Student: The target is an ATP cone domain-containing protein from Clostridium.

Target sequence: MKVIKRDRRTQDFDIDKIKITLIRAAEEAKTPFNESDIDMISKVIKKTIMNDFNGVIRSKEIRCIVLEELRKLGFDNVADLYDNYIKHN

Starting minibinder: SFNRKYEIAVKMANGKGQLLAEKAARAMGVSEQSARRVLMSASFYLTEPGVDVFKKVDKLLKEMKEQQGLSDEQVDALVKLAKEVEKEYKKLQ

Backbone model:
């Protein structure tokens, strides 16, 4: 799976980068994830990406999937902070 | 496949599953977010072939007990929630 960045460069899909951002967002939301939360959320995100995209995904599509899955899983406050974190970085 | 199973699980979780989670939270003084986490863990792992859902839920509950100081009675209520979620999911299979 390749990721097309905003500047049109490509990189390999790396779920660990998403996990790190999720952990930071959850800590800022004062709802820290435990190991089981991260394992479940990352698996849902990875499976959704691998099932819905064939070898290529854009960074903005990854962001949309992460936000959507967090809200589906009941982590709306984390989703809001994840969106703000990406916007200010 | 995964998308269809996950769609069914999420729909159940947002419908009857959520009502069950709210009831468990109210009855035992557990936060709605904690009950929601158990609901979603059970709902997701029910879609995973070869996965023992209750081993996954038990791991989550152990972590939550350490993090939040849940009583044994609160943990038992959340195990019951996961069993009710399994029952509802199987009706939709």
């Amino acid at each position: 799976m390749k990721v097309i960045k905003r500047d049109r460069r490509t990189q390999d899909f790396d779920i660990d980068k998403i996990k790190i951002t999720l952990i930071r967002a959850a800590e800022e939301a004062k709802t820290p994830f435990n190991e089981s939360d991260i394992d479940m959320i990352s698996k849902v995100i990875k499976k959704t990406i691998m099932n819905d995209f064939n070898g290529v995904i854009r960074s903005k599509e990854i962001r949309c999937i992460v936000l959507e899955e967090l809200r589906k899983l009941g982590f709306d406050n984390v989703a809001d902070l994840y969106d703000n974190y990406i916007k200010h970085n | 496949s995964f998308n269809r199973k996950y769609e069914i699980a999420v729909k159940m979780a947002n419908g009857k599953g959520q009502l069950l989670a709210e009831k468990a939270a109210r009855a035992m003084g557990v936060s709605e977010q904690s009950a929601r986490r158990v609901l979603m863990s059970a709902s997701f792992y029910l879609t995973e072939p070869g996965v023992d859902v209750f081993k996954k839920v038990d791991k989550l509950l152990k972590e939550m007990k350490e993090q939040q100081g849940l009583s044994d009675e609160q943990v038992d209520a959340l195990v019951k929630l996961a069993k009710e979620v399994e029952k509802e999911y199987k009706k939709l299979q």

Tutor: All structures and outcomes here are computed predictions, with no experimental confirmation.

Student: What does R36I do? The binder's Arg36, on helix 2, hydrogen-bonds to the backbone of target Lys72.

Tutor: Predicted affinity falls. Ile36 rests against target Leu73, and binder Gln67 gains a hydrogen bond to target Asn34. Isoleucine's side chain cannot replace the backbone bond, which may explain the loss.

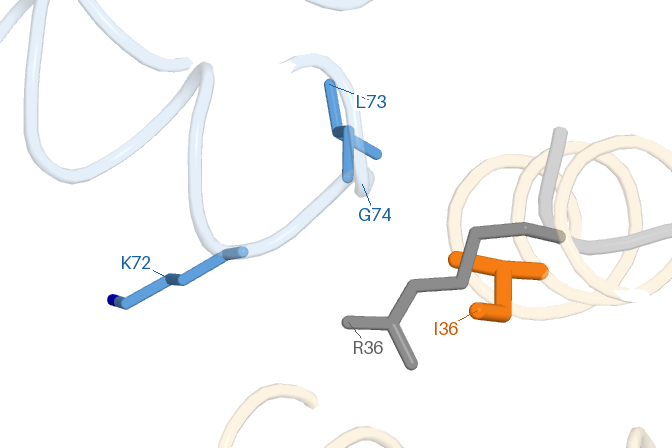
R36I beside target Lys72, Leu73 and Gly74, with the old side chain gray, the new one orange and the target blue. The close-ups each come from a single predicted structure, whose polar contacts are dashed; the description keeps to bonds found in a majority of the models.

Student: And R36P with L60A? The binder's Leu60, on helix 3, lies against target Ser36.

Tutor: This variant is predicted to bind far more weakly, and no reliable complex emerges. Proline may disrupt helix 2, but alanine also removes bulk, so either could be responsible.

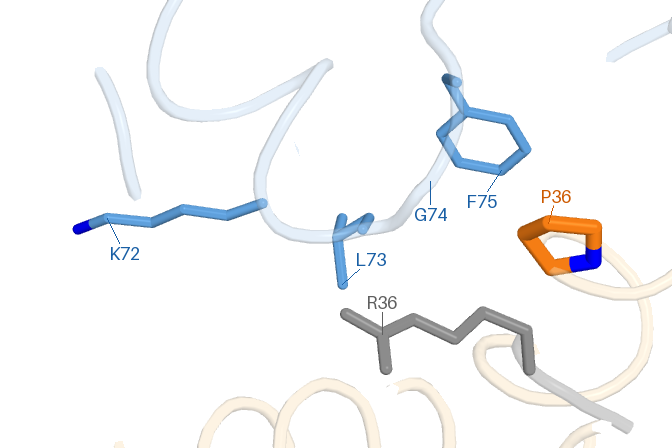
R36P near target Lys72, Leu73, Gly74 and Phe75.

Student: What about Y45H? The binder's Tyr45, on helix 2, hydrogen-bonds to target Asp39 and touches target Met40.

Tutor: It is predicted to be very harmful. His45 keeps the Met40 contact but loses the hydrogen bond, probably because it is too short. Binder Asn3 also loses its contacts with target Asn51 and Asp52.

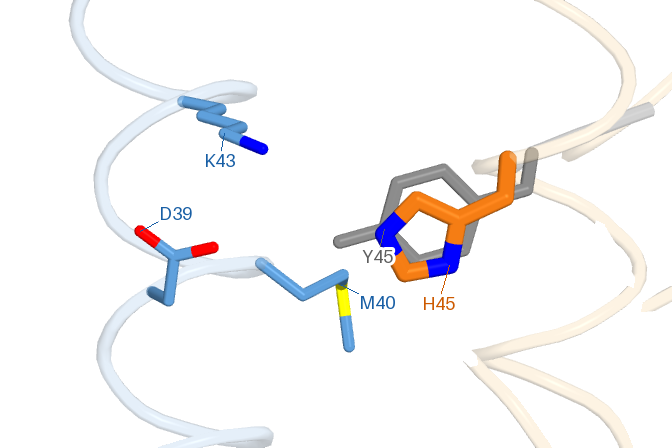
Y45H with target Asp39, Met40 and Lys43.

Student: How do S1V and L60D fare? Binder Ser1 has no lasting target contact, while Leu60 meets target Ser36.

Tutor: Predicted affinity falls sharply, leaving the binding arrangement uncertain. Asp60 would put negative charge near target Asp37, a plausible cause, though the pair cannot be separated.

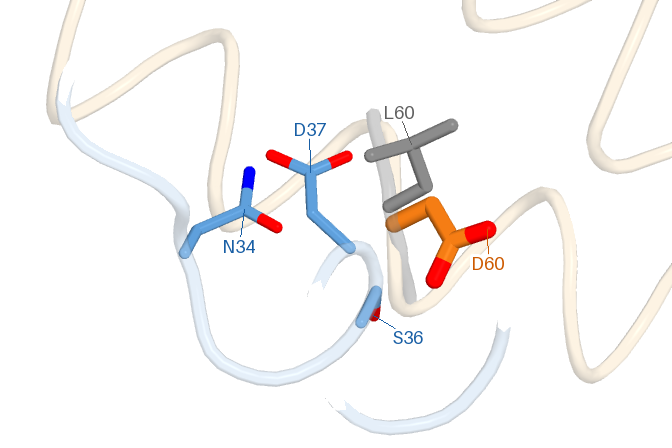
L60D, overlaid on the earlier pose, near target Asn34, Ser36 and Asp37.

Student: What if that same leucine beside target Ser36 changes alone, as L60H?

Tutor: The variant is predicted to bind more tightly and becomes the working design. His60 still touches Ser36, leans against target Asp37, and hydrogen-bonds to both Asp37 and target Asn34. Binder Gln67 also bonds to Asn34. This polar patch seems to suit a ring that can donate and accept hydrogen bonds better than it suits leucine.

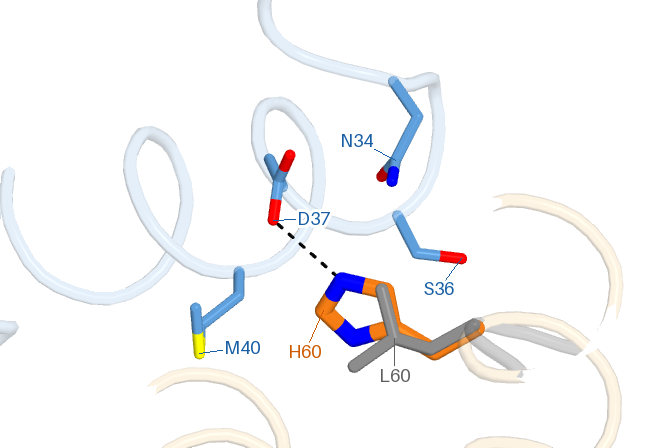
L60H among target Asn34, Ser36, Asp37 and Met40.

Student: What about N3D with Q33H? Binder Asn3, on helix 1, hydrogen-bonds to target Asp52, and Gln33, on helix 2, grazes target Gly74 and Phe75.

Tutor: The predicted effect is negative. Asp3 bonds to target Asn51 but sits near the like charge of Asp52, while His33 only brushes Gly74. Repulsion may contribute, although neither substitution is isolated.

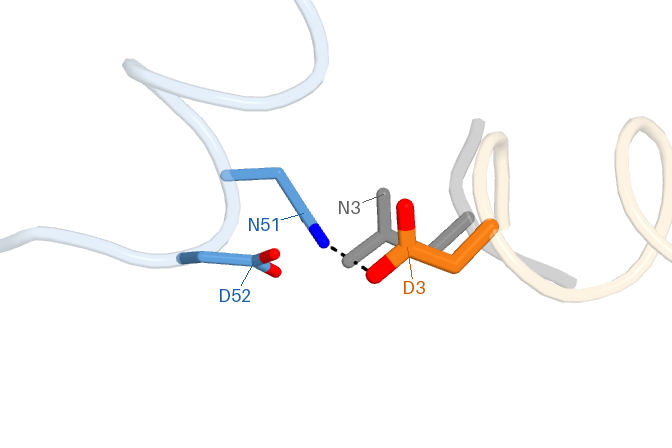
N3D beside target Asn51 and Asp52.

Student: And T47S? The binder's Thr47, on helix 2, makes no consistent contact with the target.

Tutor: It is computed to be unfavorable. Ser47 makes none either, and the bond from binder Asn3 to target Asp52 disappears. The local contacts do not explain this result.

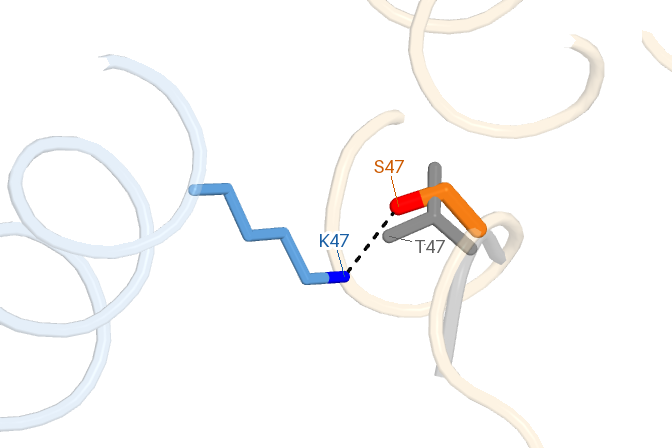
T47S near target Lys47, with the old binder overlaid on the new pose.

Student: Binder Ala13, on helix 1, also lacks a regular partner. What does A13T do?

Tutor: Predicted affinity falls. Thr13 just reaches target Lys72. Binder Tyr6 trades its hydrogen bond to target Glu69 for one to Thr48, while binder Asn3 and His60 lose their bonds to target Asp52 and Asn34, respectively. The branched side chain may shift how the binder sits.

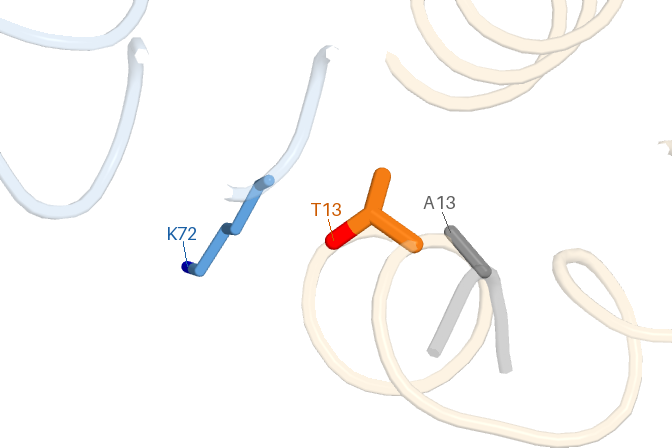
A13T near target Lys72, with the old binder overlaid on the new pose.

Student: What about Y45F, at the tyrosine that hydrogen-bonds to target Asp39?

Tutor: The predicted effect is strongly negative. Phe45 only skims target Asp39 and Met40, and a new salt bridge from binder Lys56 to Asp39 does not compensate. Since phenylalanine keeps the ring and histidine also loses the bond, a hydroxyl at tyrosine's reach appears to be what matters.

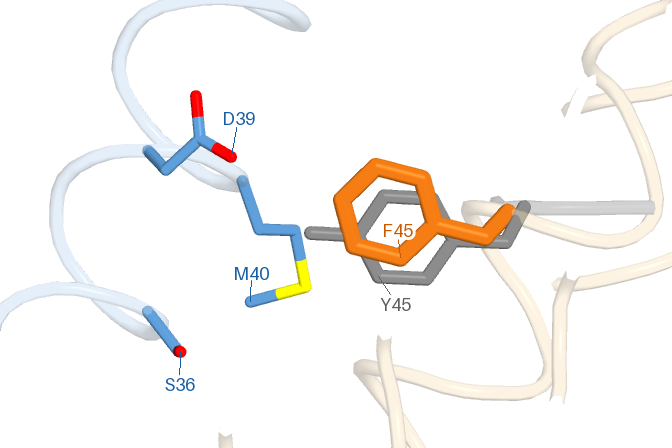
Y45F with target Ser36, Asp39 and Met40.

Student: And N3D with M40Q? Binder Asn3 bonds to target Asp52, and the binder's Met40, on helix 2, lies against target Leu73.

Tutor: The pair is computed to be highly unfavorable. Asp3 merely grazes target Lys47. Gln40 touches the target's Met40 and Leu73, and binder Arg36 loses its backbone bond. A polar amide may suit those greasy neighbors poorly, but N3D could share the blame.

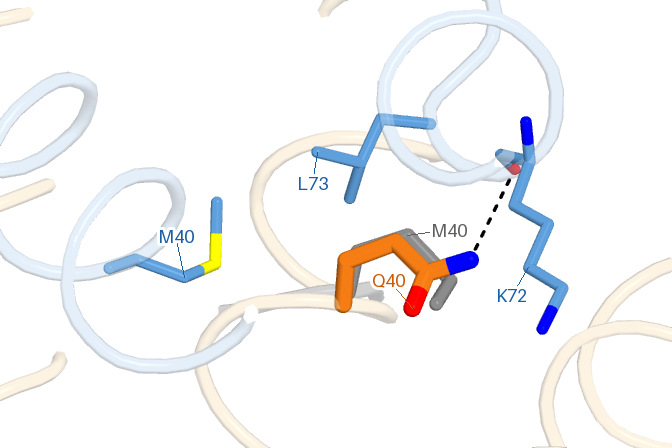
M40Q among target Met40, Lys72 and Leu73.

Student: How about R37K with S41E, both on helix 2? Binder Arg37 forms a salt bridge with target Asp37 and rests on target Phe75; Ser41 brushes target Met40.

Tutor: Predicted affinity falls steeply, and the complex cannot be placed with confidence. Lysine keeps the charge but lacks arginine's flat, hydrogen-bonding tip, while glutamate brings an acid toward an already acidic helix. Either might hurt.

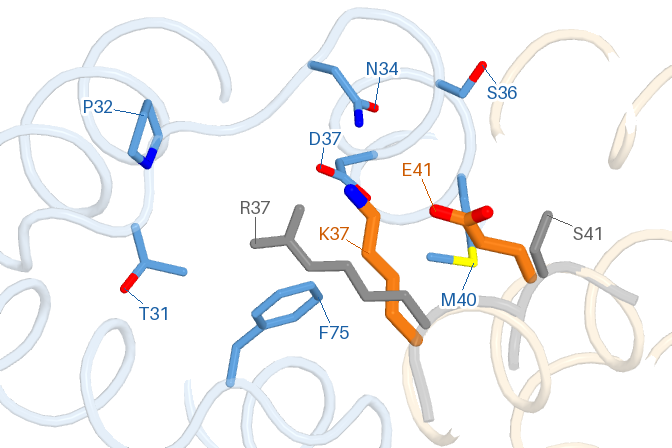
R37K and S41E, overlaid on the earlier pose, near target residues including Asp37, Met40 and Phe75.

Student: What does R36L do to the arginine bonded to the backbone of target Lys72?

Tutor: It is predicted to be harmful. Leu36 makes only glancing contact with target Leu73, and binder His60 loses its bond to target Asn34. As with isoleucine, a hydrocarbon seems a poor replacement for a long, charged donor at the end of this target helix.

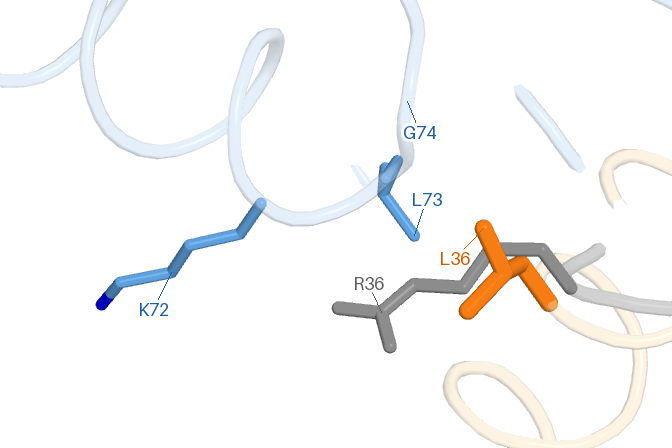
R36L beside target Lys72, Leu73 and Gly74.

Student: And Y6N? Binder Tyr6 lies against target Val44 and hydrogen-bonds to target Glu69.

Tutor: This variant is predicted to bind much more weakly. Asn6 keeps no lasting contact. It is probably too small to span the space that the aromatic ring fills.

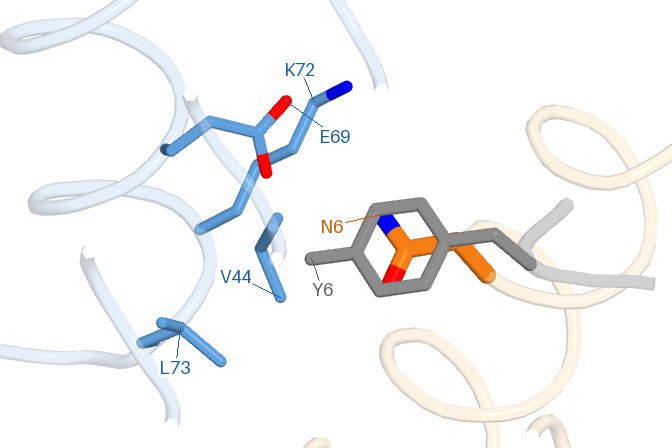
Y6N with target Val44, Glu69, Lys72 and Leu73.

Student: What about N3Q with Y45F? The original residues hydrogen-bond to target Asp52 and Asp39, respectively.

Tutor: Together they are predicted to be very harmful. Gln3 only skims Asp52, and Phe45 touches target Met40 without bonding to Asp39. Y45F alone already carries a large predicted penalty, so this says little about glutamine.

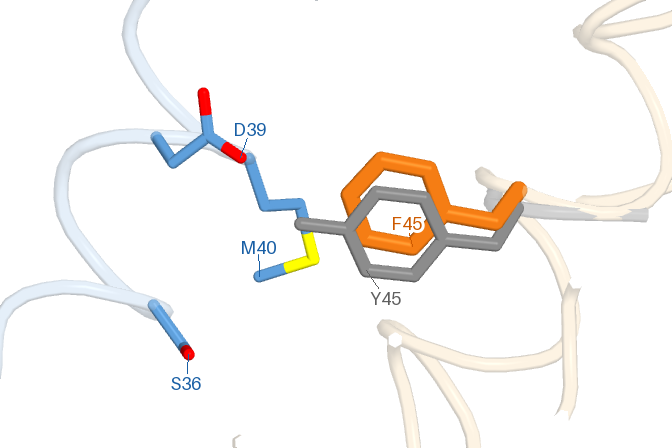
Y45F near target Ser36, Asp39 and Met40.

Student: And R37N with H60Y? Binder Arg37 pairs with target Asp37 and touches Phe75, while His60 bonds to target Asn34 and Asp37.

Tutor: The predicted effect is severely negative, with no trustworthy arrangement of the chains. Asparagine cannot form the salt bridge, and tyrosine may be too large for histidine's place. Both of these partners of Asp37 change at once, so their shares are unknown.

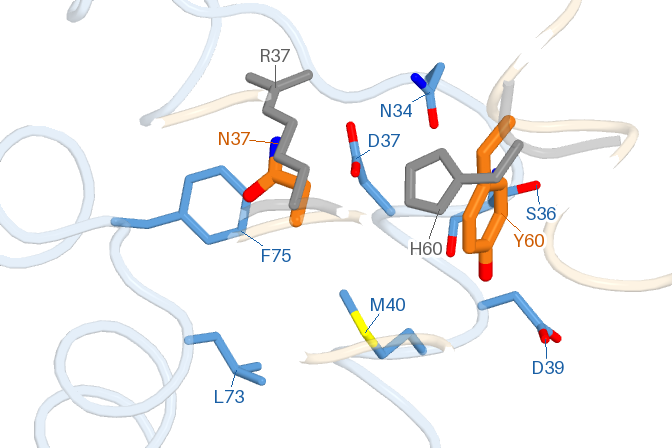
H60Y and R37N, overlaid on the earlier pose, near target residues including Asn34, Asp37 and Phe75.

Student: How do R36K and F44V fare? Binder Arg36 bonds to the backbone of target Lys72, and Phe44, on helix 2, covers target Met40, Lys43 and Val44.

Tutor: The pair is predicted to be harmless, with little change, and the working design stays. Lys36 grazes target Lys72 and Leu73. Val44 keeps phenylalanine's partners and adds target Lys47. Binder Tyr6 leaves target Val44 and Glu69 for Lys47, Thr48 and Asn51. Retained charge and nonpolar contact may suffice, though opposing effects could also cancel.

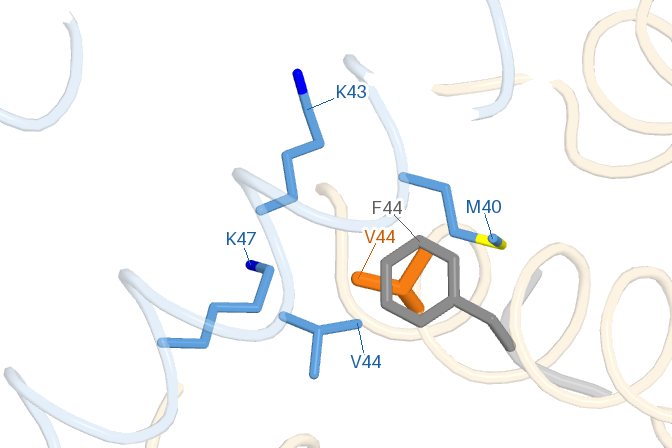
F44V against target Met40, Lys43, Val44 and Lys47.

Student: What about Y6I with K59F? Binder Tyr6 contacts target Val44 and Glu69, and Lys59, on helix 3, forms a salt bridge with target Glu35.

Tutor: Predicted affinity falls a long way, and no dependable pose remains. Losing tyrosine's ring and reach would fit the Y6N result, but a phenylalanine beside the acidic Glu35 may also contribute.

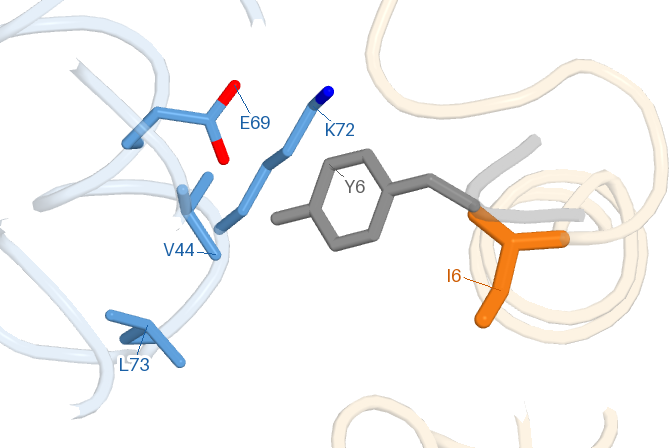
Y6I near target Val44, Glu69, Lys72 and Leu73.

Student: And M40L with K59Q? The binder's Met40 touches target Leu73, and Lys59 has that bridge to target Glu35.

Tutor: The pair is computed to be favorable and is carried forward. Leu40 nestles against the target's Met40, Leu73 and Phe75, while Gln59 gives up the bridge and brushes target Ser36. Binder Asn14 gains a bond to the backbone of target Lys72, and binder Arg36 switches to that of Leu73. Leucine may fill this hydrophobic patch better, but neither substitution can be credited alone.

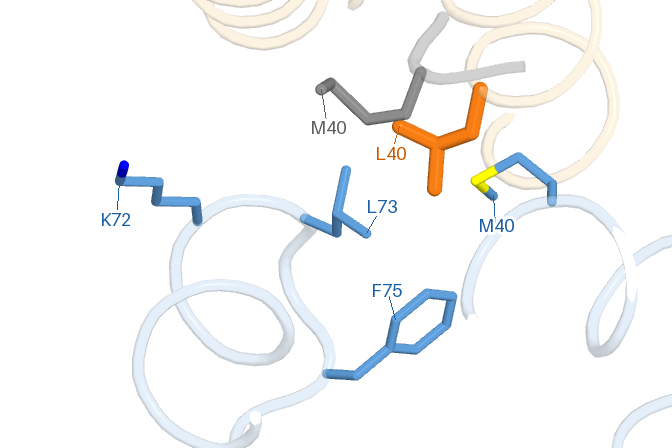
M40L among target Met40, Lys72, Leu73 and Phe75.

Student: Which design is best overall?

Tutor: The one carrying M40L, K59Q and L60H. It is predicted to bind far more tightly than the start, with a confidently modelled interface.

Final sequence: SFNRKYEIAVKMANGKGQLLAEKAARAMGVSEQSARRVLLSASFYLTEPGVDVFKKVDQHLKEMKEQQGLSDEQVDALVKLAKEVEKEYKKLQ

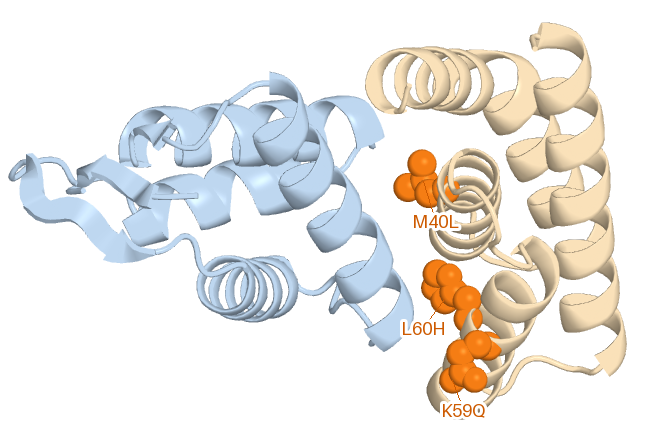
The final complex, with the target pale blue, the binder pale orange and the substituted side chains as orange spheres.

Student: So what does this target want from a binder?

Tutor: The predictions favor a nonpolar center with well-placed polar groups around it. In the center, binder Leu40 meets target Met40, Leu73 and Phe75, and binder Phe44 covers target Met40, Lys43 and Val44. Valine may also serve at position 44, at least alongside Lys36.

Around that center, they favor Tyr45 with its hydroxyl on target Asp39, Tyr6 reaching target Val44 and Glu69, and His60 bonding to target Asn34 and Asp37. Binder position 36 appears to prefer a long, positive side chain. Arg37 facing target Asp37 and Asn3 facing target Asp52 look worth keeping, though they change only in paired substitutions. The salt bridge from binder position 59 appears dispensable, at least with Leu40.

The predictions argue against removing the hydroxyl at binder position 45, shrinking position 6 or putting a hydrocarbon at 36, and more tentatively against placing acids near the target's aspartates. Even Ala13 and Thr47, with no regular target contact, are not free to change: both substitutions lower predicted affinity.